The target is phosphoenolpyruvate guanylyltransferase from Streptomycetaceae.

Target sequence: MWSVVLPVKPFSSAKSRLAAGLGPWRRELAHAFFLDTLRAVRATTGVRTVVVVTSDPLAATQARTMGAAVCPDTPGLGLNAAVRAGAARAAALNPRGPVAVLTADLPGLRPQELAEVLAQALRHRRTFVPDHTGTGTTVLTSLVPAALSPSFGAGSARSHAASGAFSIGPAADSGLRLDVDTPEDLVLATRRGVGSFTTAVLRLREALDPTAGPAHDVAASASS

Starting minibinder: MSPRERRERNERIARRSLRIALDTAQGNEFTFLFAMFVLLRQIVLRKNRELTQIAIDMAIEDQGISREELARRGEKPFPGFERAMNGE

In silico complex, binder last:
Amino acid sequence: MWSVVLPVKPFSSAKSRLAAGLGPWRRELAHAFFLDTLRAVRATTGVRTVVVVTSDPLAATQARTMGAAVCPDTPGLGLNAAVRAGAARAAALNPRGPVAVLTADLPGLRPQELAEVLAQALRHRRTFVPDHTGTGTTVLTSLVPAALSPSFGAGSARSHAASGAFSIGPAADSGLRLDVDTPEDLVLATRRGVGSFTTAVLRLREALDPTAGPAHDVAASASS
Amino acid sequence: MSPRERRERNERIARRSLRIALDTAQGNEFTFLFAMFVLLRQIVLRKNRELTQIAIDMAIEDQGISREELARRGEKPFPGFERAMNGE
């Protein structure tokens, strides 16, 4: 049974590219993306343990409420340090389990999509899933937690491949590949279907800002 | 806009927003609480005290607790409410 690690940055500083199109709603969306991702992971067959790595007290409380363990994040050490800390925590909680790291910005993730990738990942020592652009990484797995060797960041799909991780490629429109960083990503995710936390934020934005741009059409389509 | 027209608009926004929270949650209390937290935070950022109070009153009524019962209990405002209304 898998351990899943979700590194989460403070929502107040997250998703700066969304701010240009969404203003103050950027923070609410980053928060909702995390909650939708965590809910989908918790509902995934084959996932025993979930570790949320965060320095945000609200994220930590919500993670515990949703049945995840919390691992402290040291601000300023970066994403890969958070991932390594989370993997070590996961190994302590689930010593026999392989580890998967997911980015916490997959609001359209469906549990079946993750379950299928995790089943495939058992055939390889390490695997990764490229994001929808093909340049980033949304999932990194290791059968041995200490061997995870994370290289998240710009161009990380290439870095993970060069390190020997096997590429698992669900369809590009899979919720497991569709991390949301830009307003265009949000439109794509919403058209495919997002979870109830993200749906709530989009509908509240429409109610409070009825003349706001592209999210008006997105909110109408996000009801799945 | 007149004060009356502003009140009426704020009431419509609050009712629609509460409806959205209830409909989206579909009985999941955690989703509902998140939606209400988002609503409250966004209202505070707009510094719209009237809309904030209307939304609070509607949420209290949805929980089945009357304003009279709250007054009888002698309870103070939530610790974070004044900080949020002052932009802290």

The structures here are computed, and every change in binding is a prediction rather than a measurement.

What does Q42Y do to the starting design? The binder's Q42, in helix 2, rests against the target's W25 and hydrogen-bonds to its E28.

Prediction: No real change, so the start remains the running best. Tyrosine keeps W25 and reaches the target's L208, but gives up E28, and the binder's R46 loses its salt bridge to D209. The gains and losses may cancel.

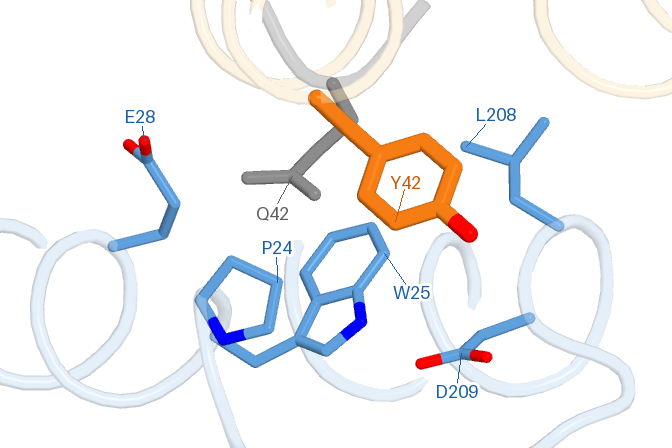
Q42Y near the target's W25, E28 and L208, with the old side chain gray, the new one orange and target residues blue. The close-ups each come from a single predicted structure, whose polar contacts are dashed; the text follows the consensus of the predictions, so the two can differ.

How does R41Q fare? The binder's R41 forms a salt bridge with the target's E28 while lying against its similarly charged R27.

Prediction: The mutant scores level with the running best and is dropped. Glutamine only grazes both residues, so it probably sheds an attraction and a repulsion together.

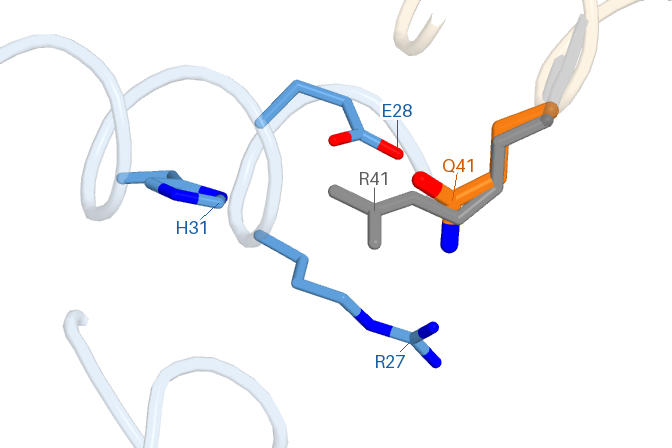
R41Q with the target's R27, E28 and H31.

What about F30W? This helix 2 phenylalanine nestles among the target's L35, Q62, M66 and F197.

Prediction: The calculation has no preference, and F30 stays. Tryptophan touches T65 and F197 but leaves the other three, so the larger ring seems merely to trade contacts.

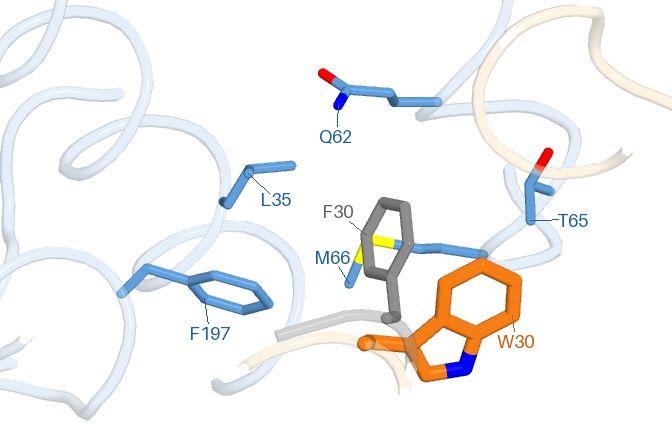
F30W among the target's L35, Q62, T65, M66 and F197.

And F30M, replacing the same ring in that largely nonpolar patch?

Prediction: This mutant is predicted to bind more tightly and becomes the running best. Methionine keeps the target's Q62, M66 and F197 but loses L35. A flexible chain may fit more comfortably, though the contacts alone do not explain the gain.

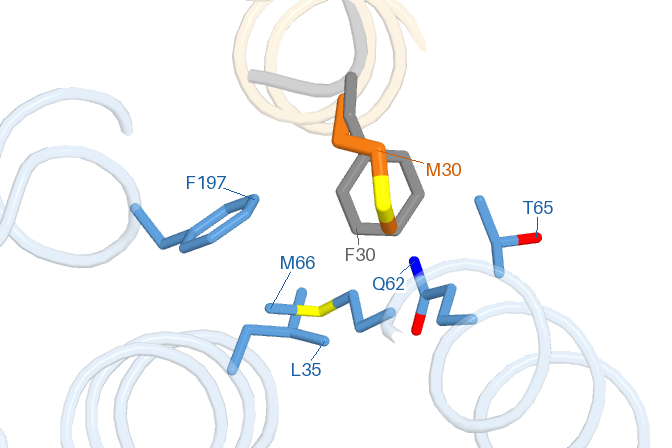
F30M beside the target's L35, Q62, M66 and F197.

What happens with T31D/F37N? In helix 2, T31 hydrogen-bonds to the target's R39 and S196, while F37 leans on its L58.

Prediction: A predicted gain, and both substitutions are carried forward. D31 forms a salt bridge with R39, keeps the S196 bond and touches F197. N37 makes no lasting contact, and the binder's T24 loses several, including a hydrogen bond to R203. The new charge pair is a plausible cause, but neither substitution is tested alone.

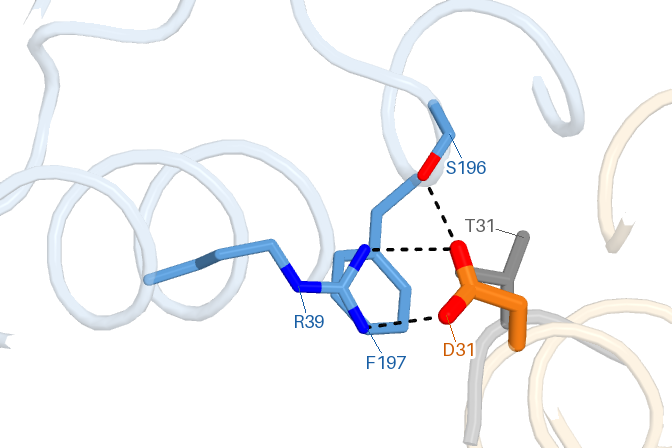
T31D with the target's R39, S196 and F197.

Does S17A matter? This helix 1 serine only brushes the target's L204, A207 and L208.

Prediction: It is disfavored by the calculation, and serine stays. Alanine retains just a faint touch on L204. Such light contacts offer little explanation for the loss.

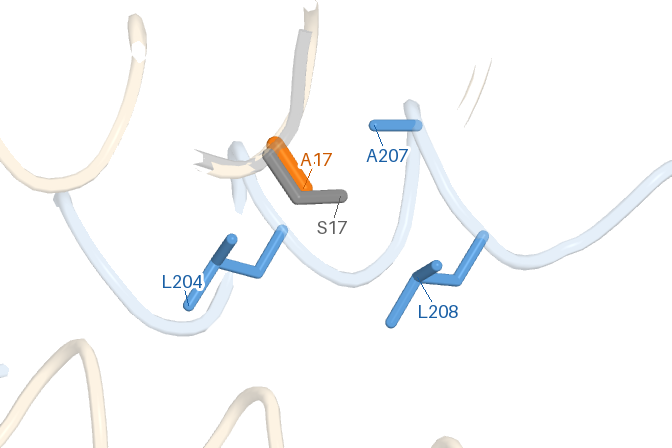
S17A near the target's L204, A207 and L208.

What comes of R16Y? In the running best, helix 1's R16 pairs with the target's E206 and lies against its A207.

Prediction: The mutant scores below the running best and is set aside. Tyrosine still meets A207 but has no positive charge for E206, so the missing salt bridge is the likely cost.

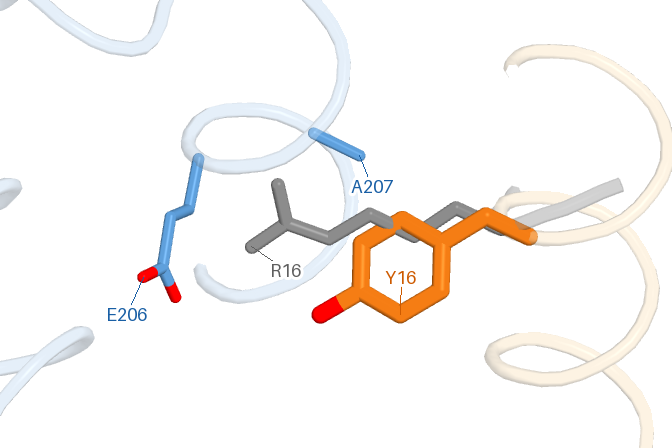
R16Y with the target's E206 and A207.

How about I13F/Q42R? The binder's I13 skims the target's A207 and L208, while Q42 touches W25 and hydrogen-bonds to E28.

Prediction: The pair is predicted to bind more weakly and is not kept. F13 settles against A207 and L208, and R42 touches P24, W25 and L208 while forming a salt bridge with E28. However, the binder's V38 parts from the target's V201. The added bulk may disturb the central fit, but neither substitution can be singled out.

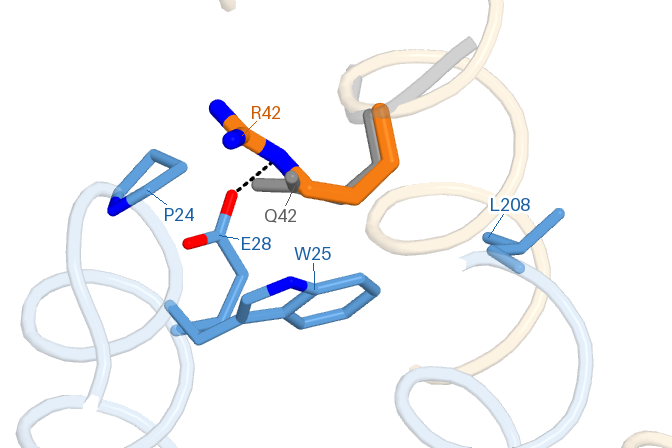
Q42R with the target's P24, W25, E28 and L208.

What is the effect of F34K? The binder's F34 sits mid-helix 2, surrounded by the target's H31, A32, L35, F197 and V201.

Prediction: A large predicted loss, so F34 stays. The calculation cannot place this mutant reliably, leaving no new contacts to interpret. Burying a charge in a mostly hydrophobic pocket is probably very costly.

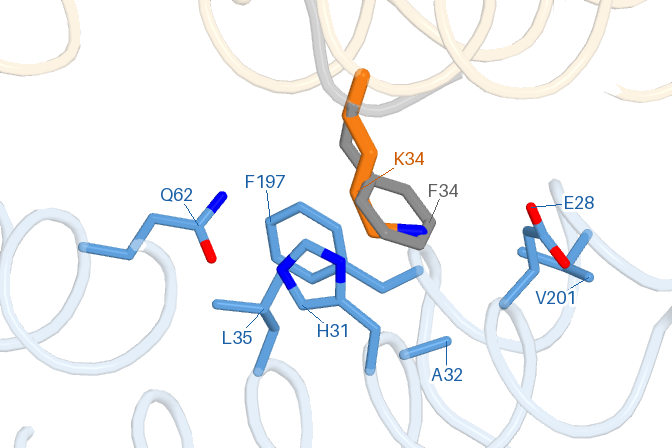
F34K with the target's H31, A32, L35, F197 and V201.

Where does R16K/T24D land? On helix 1, R16 meets the target's E206 and A207, and T24 rests on its A200.

Prediction: It scores far below the running best and is discarded. K16 keeps A207 but misses E206, as tyrosine did. D24 leaves A200 for a salt bridge with R203. Either could be responsible, and a new charge pair evidently does not guarantee a predicted gain.

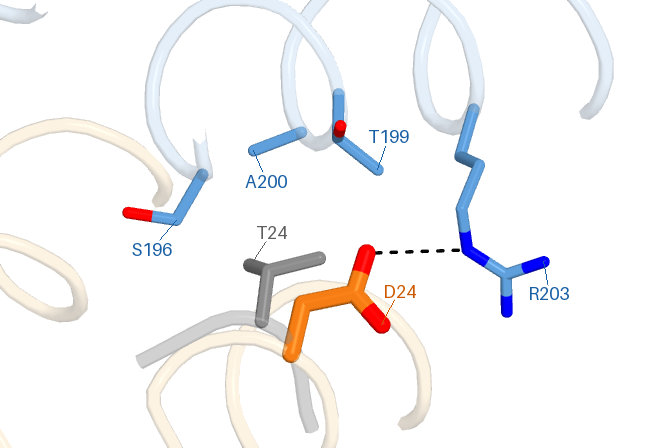
T24D near the target's S196, T199, A200 and R203.

What does P77I do? This proline, in the binder's helix 4, has no consistent contact with the target.

Prediction: The mutant is strongly favored by the calculation and becomes the running best. The backbone of I77 hydrogen-bonds to the target's Q62. Elsewhere, the binder's F78, L45 and T24 gain contacts with the target's H31, P24 and T199, respectively. Proline restricts the backbone and lacks an amide hydrogen, so removing it may let this segment settle onto the target.

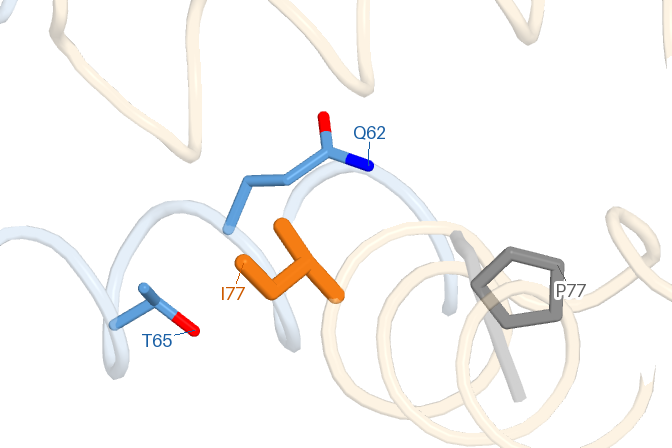
P77I near the target's Q62 and T65, with the old binder laid onto the new pose.

Does I77L change things? The binder's I77 meets the target's Q62 through its backbone.

Prediction: The two score about equally, and isoleucine stays. Leucine makes the same hydrogen bond, supporting the idea that the backbone matters more here than the side chain's exact shape.

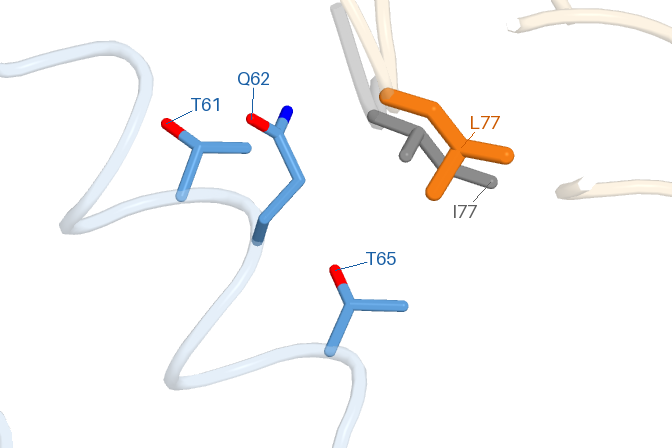
I77L with the target's T61, Q62 and T65.

What about D23E/F78R? Helix 1's D23 lightly touches the target's R203, and the binder's loop residue F78 lies against H31 and Q62.

Prediction: This mutant is predicted to bind much more weakly and is dropped. E23 gains a salt bridge to R203, but R78 abandons both of phenylalanine's partners for L58. The binder's V38, R41 and L45 also lose contacts. Removing the aromatic ring is a likely cause, though it is not tested separately.

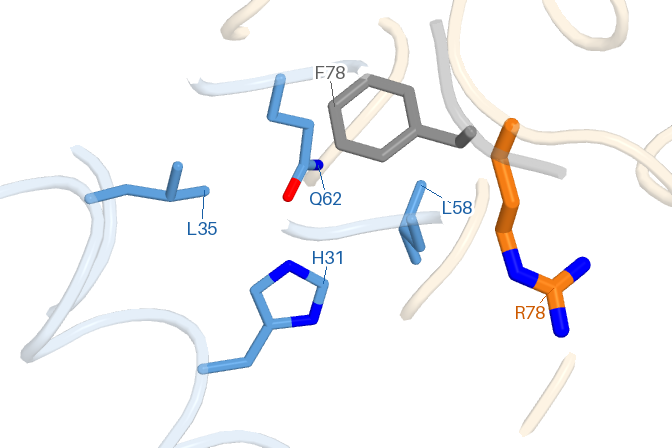
F78R among the target's H31, L35, L58 and Q62.

How does M30F/K76R compare? The binder's M30 touches the target's Q62, M66 and F197, while K76 in helix 4 just reaches its T61.

Prediction: It is a tie in the calculation, and the running best stands. F30 adds L35 and T65, while R76 remains marginal. Methionine's earlier advantage may depend on the surrounding design, or R76 may mask it.

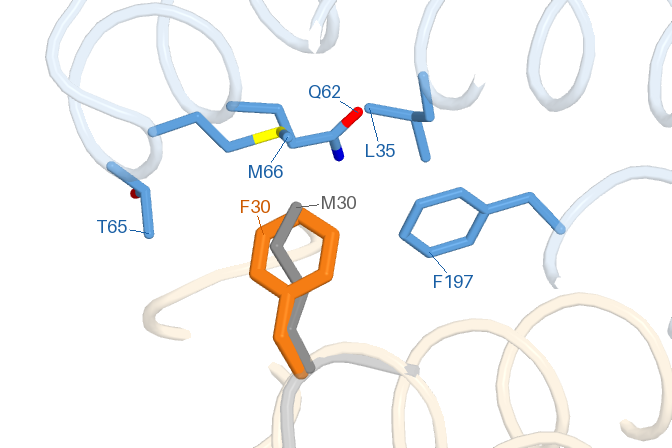
M30F with the target's L35, Q62, T65, M66 and F197.

What does E8R bring? The binder's E8, in helix 1, makes no persistent contact with the target.

Prediction: Essentially no change, so E8 is retained. Arginine finds no partner either, presumably leaving the charge reversal too distant to matter.

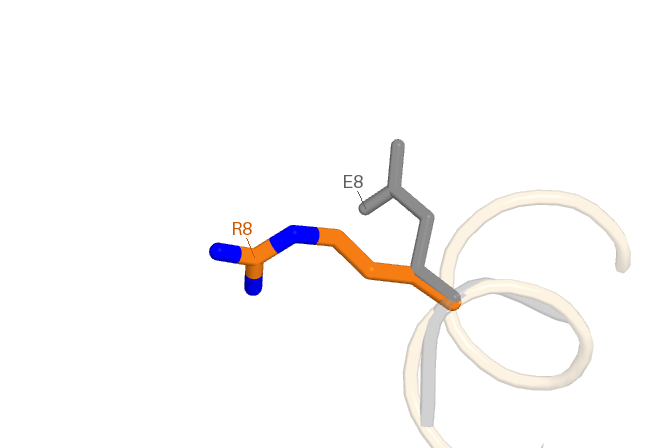
E8R, with no target residue close enough to be drawn.

What happens with S17W/T24W? The binder's S17 grazes the target's L204 and A207, and T24 sits against its T199 and A200.

Prediction: The calculation strongly disfavors the pair, and neither is kept. W17 still makes only glancing contact. W24 touches S196, F197 and A200 and hydrogen-bonds to the S196 backbone, but the binder's V38 loses V201. The large rings may wedge the helices apart, though their separate effects are unknown.

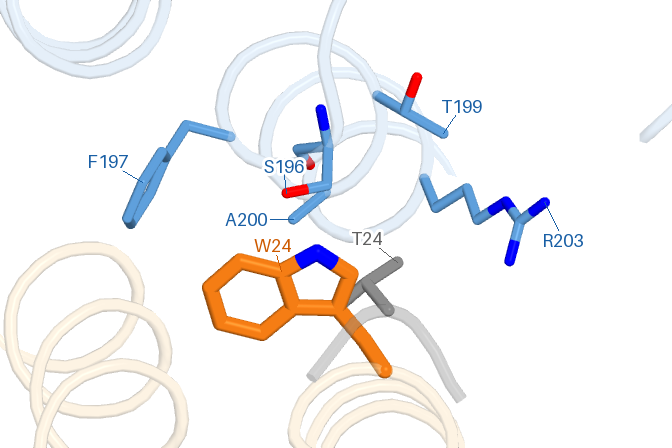
T24W with the target's S196, F197, T199, A200 and R203.

How does Q42S fare? The binder's Q42 now touches the target's W25 and L208 and hydrogen-bonds to its E28.

Prediction: It scores alongside the running best, and glutamine stays. Serine hardly reaches W25 and L208 and loses E28, while the binder's R46 loses its D209 salt bridge. New contacts from the binder's I43 and V44 to the target's P24 and L208 may compensate.

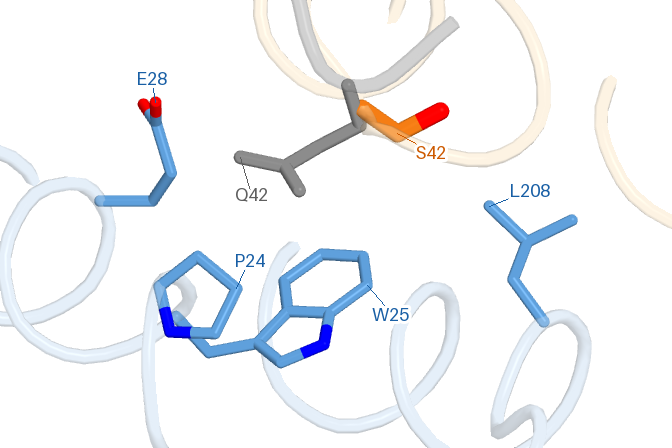
Q42S near the target's P24, W25, E28 and L208.

The best design overall carries F30M/T31D/F37N/P77I. It is predicted to bind much more tightly than the start, and its interface is modelled with confidence.

Final sequence: MSPRERRERNERIARRSLRIALDTAQGNEMDFLFAMNVLLRQIVLRKNRELTQIAIDMAIEDQGISREELARRGEKIFPGFERAMNGE

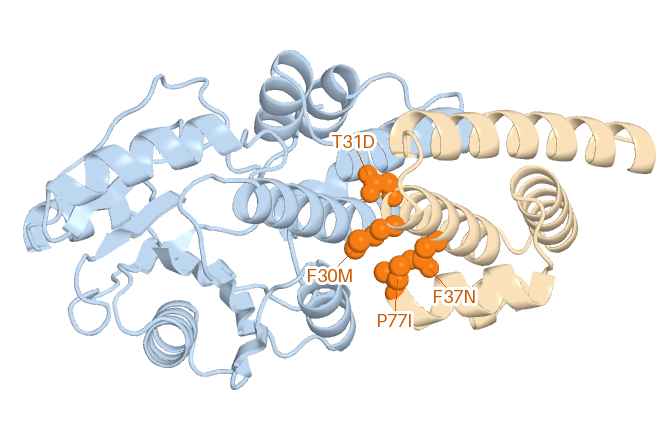
The final complex, with the target pale blue, the binder pale orange and side chains that differ from the start as orange spheres.

For this target, the predictions favor a hydrophobic core on binder helix 2. F34 fills the pocket around the target's L35, F197 and V201, with the binder's V38 and L39 continuing along L204 and L208. Position 30 suits methionine, although aromatic rings are tolerated. Beside it, the favored design places aspartate at 31, facing the target's R39 and S196.

Position 77 favors isoleucine or leucine over proline, with the backbone bonding to the target's Q62, and the neighboring F78 appears worth keeping. On helix 1, the predictions favor retaining R16, the small polar S17 and T24, while I20 lies against the target's R203 and L204. Binder positions 8, 41 and 42 tolerate the single substitutions tried.

The calculations argue against a positive charge at 34 and, less certainly, against arginine at 78 or bulky rings along helix 1. Extra salt bridges deserve caution too: the mutants that add one to the target's R203 or E28 while giving up nonpolar contacts all show a predicted loss.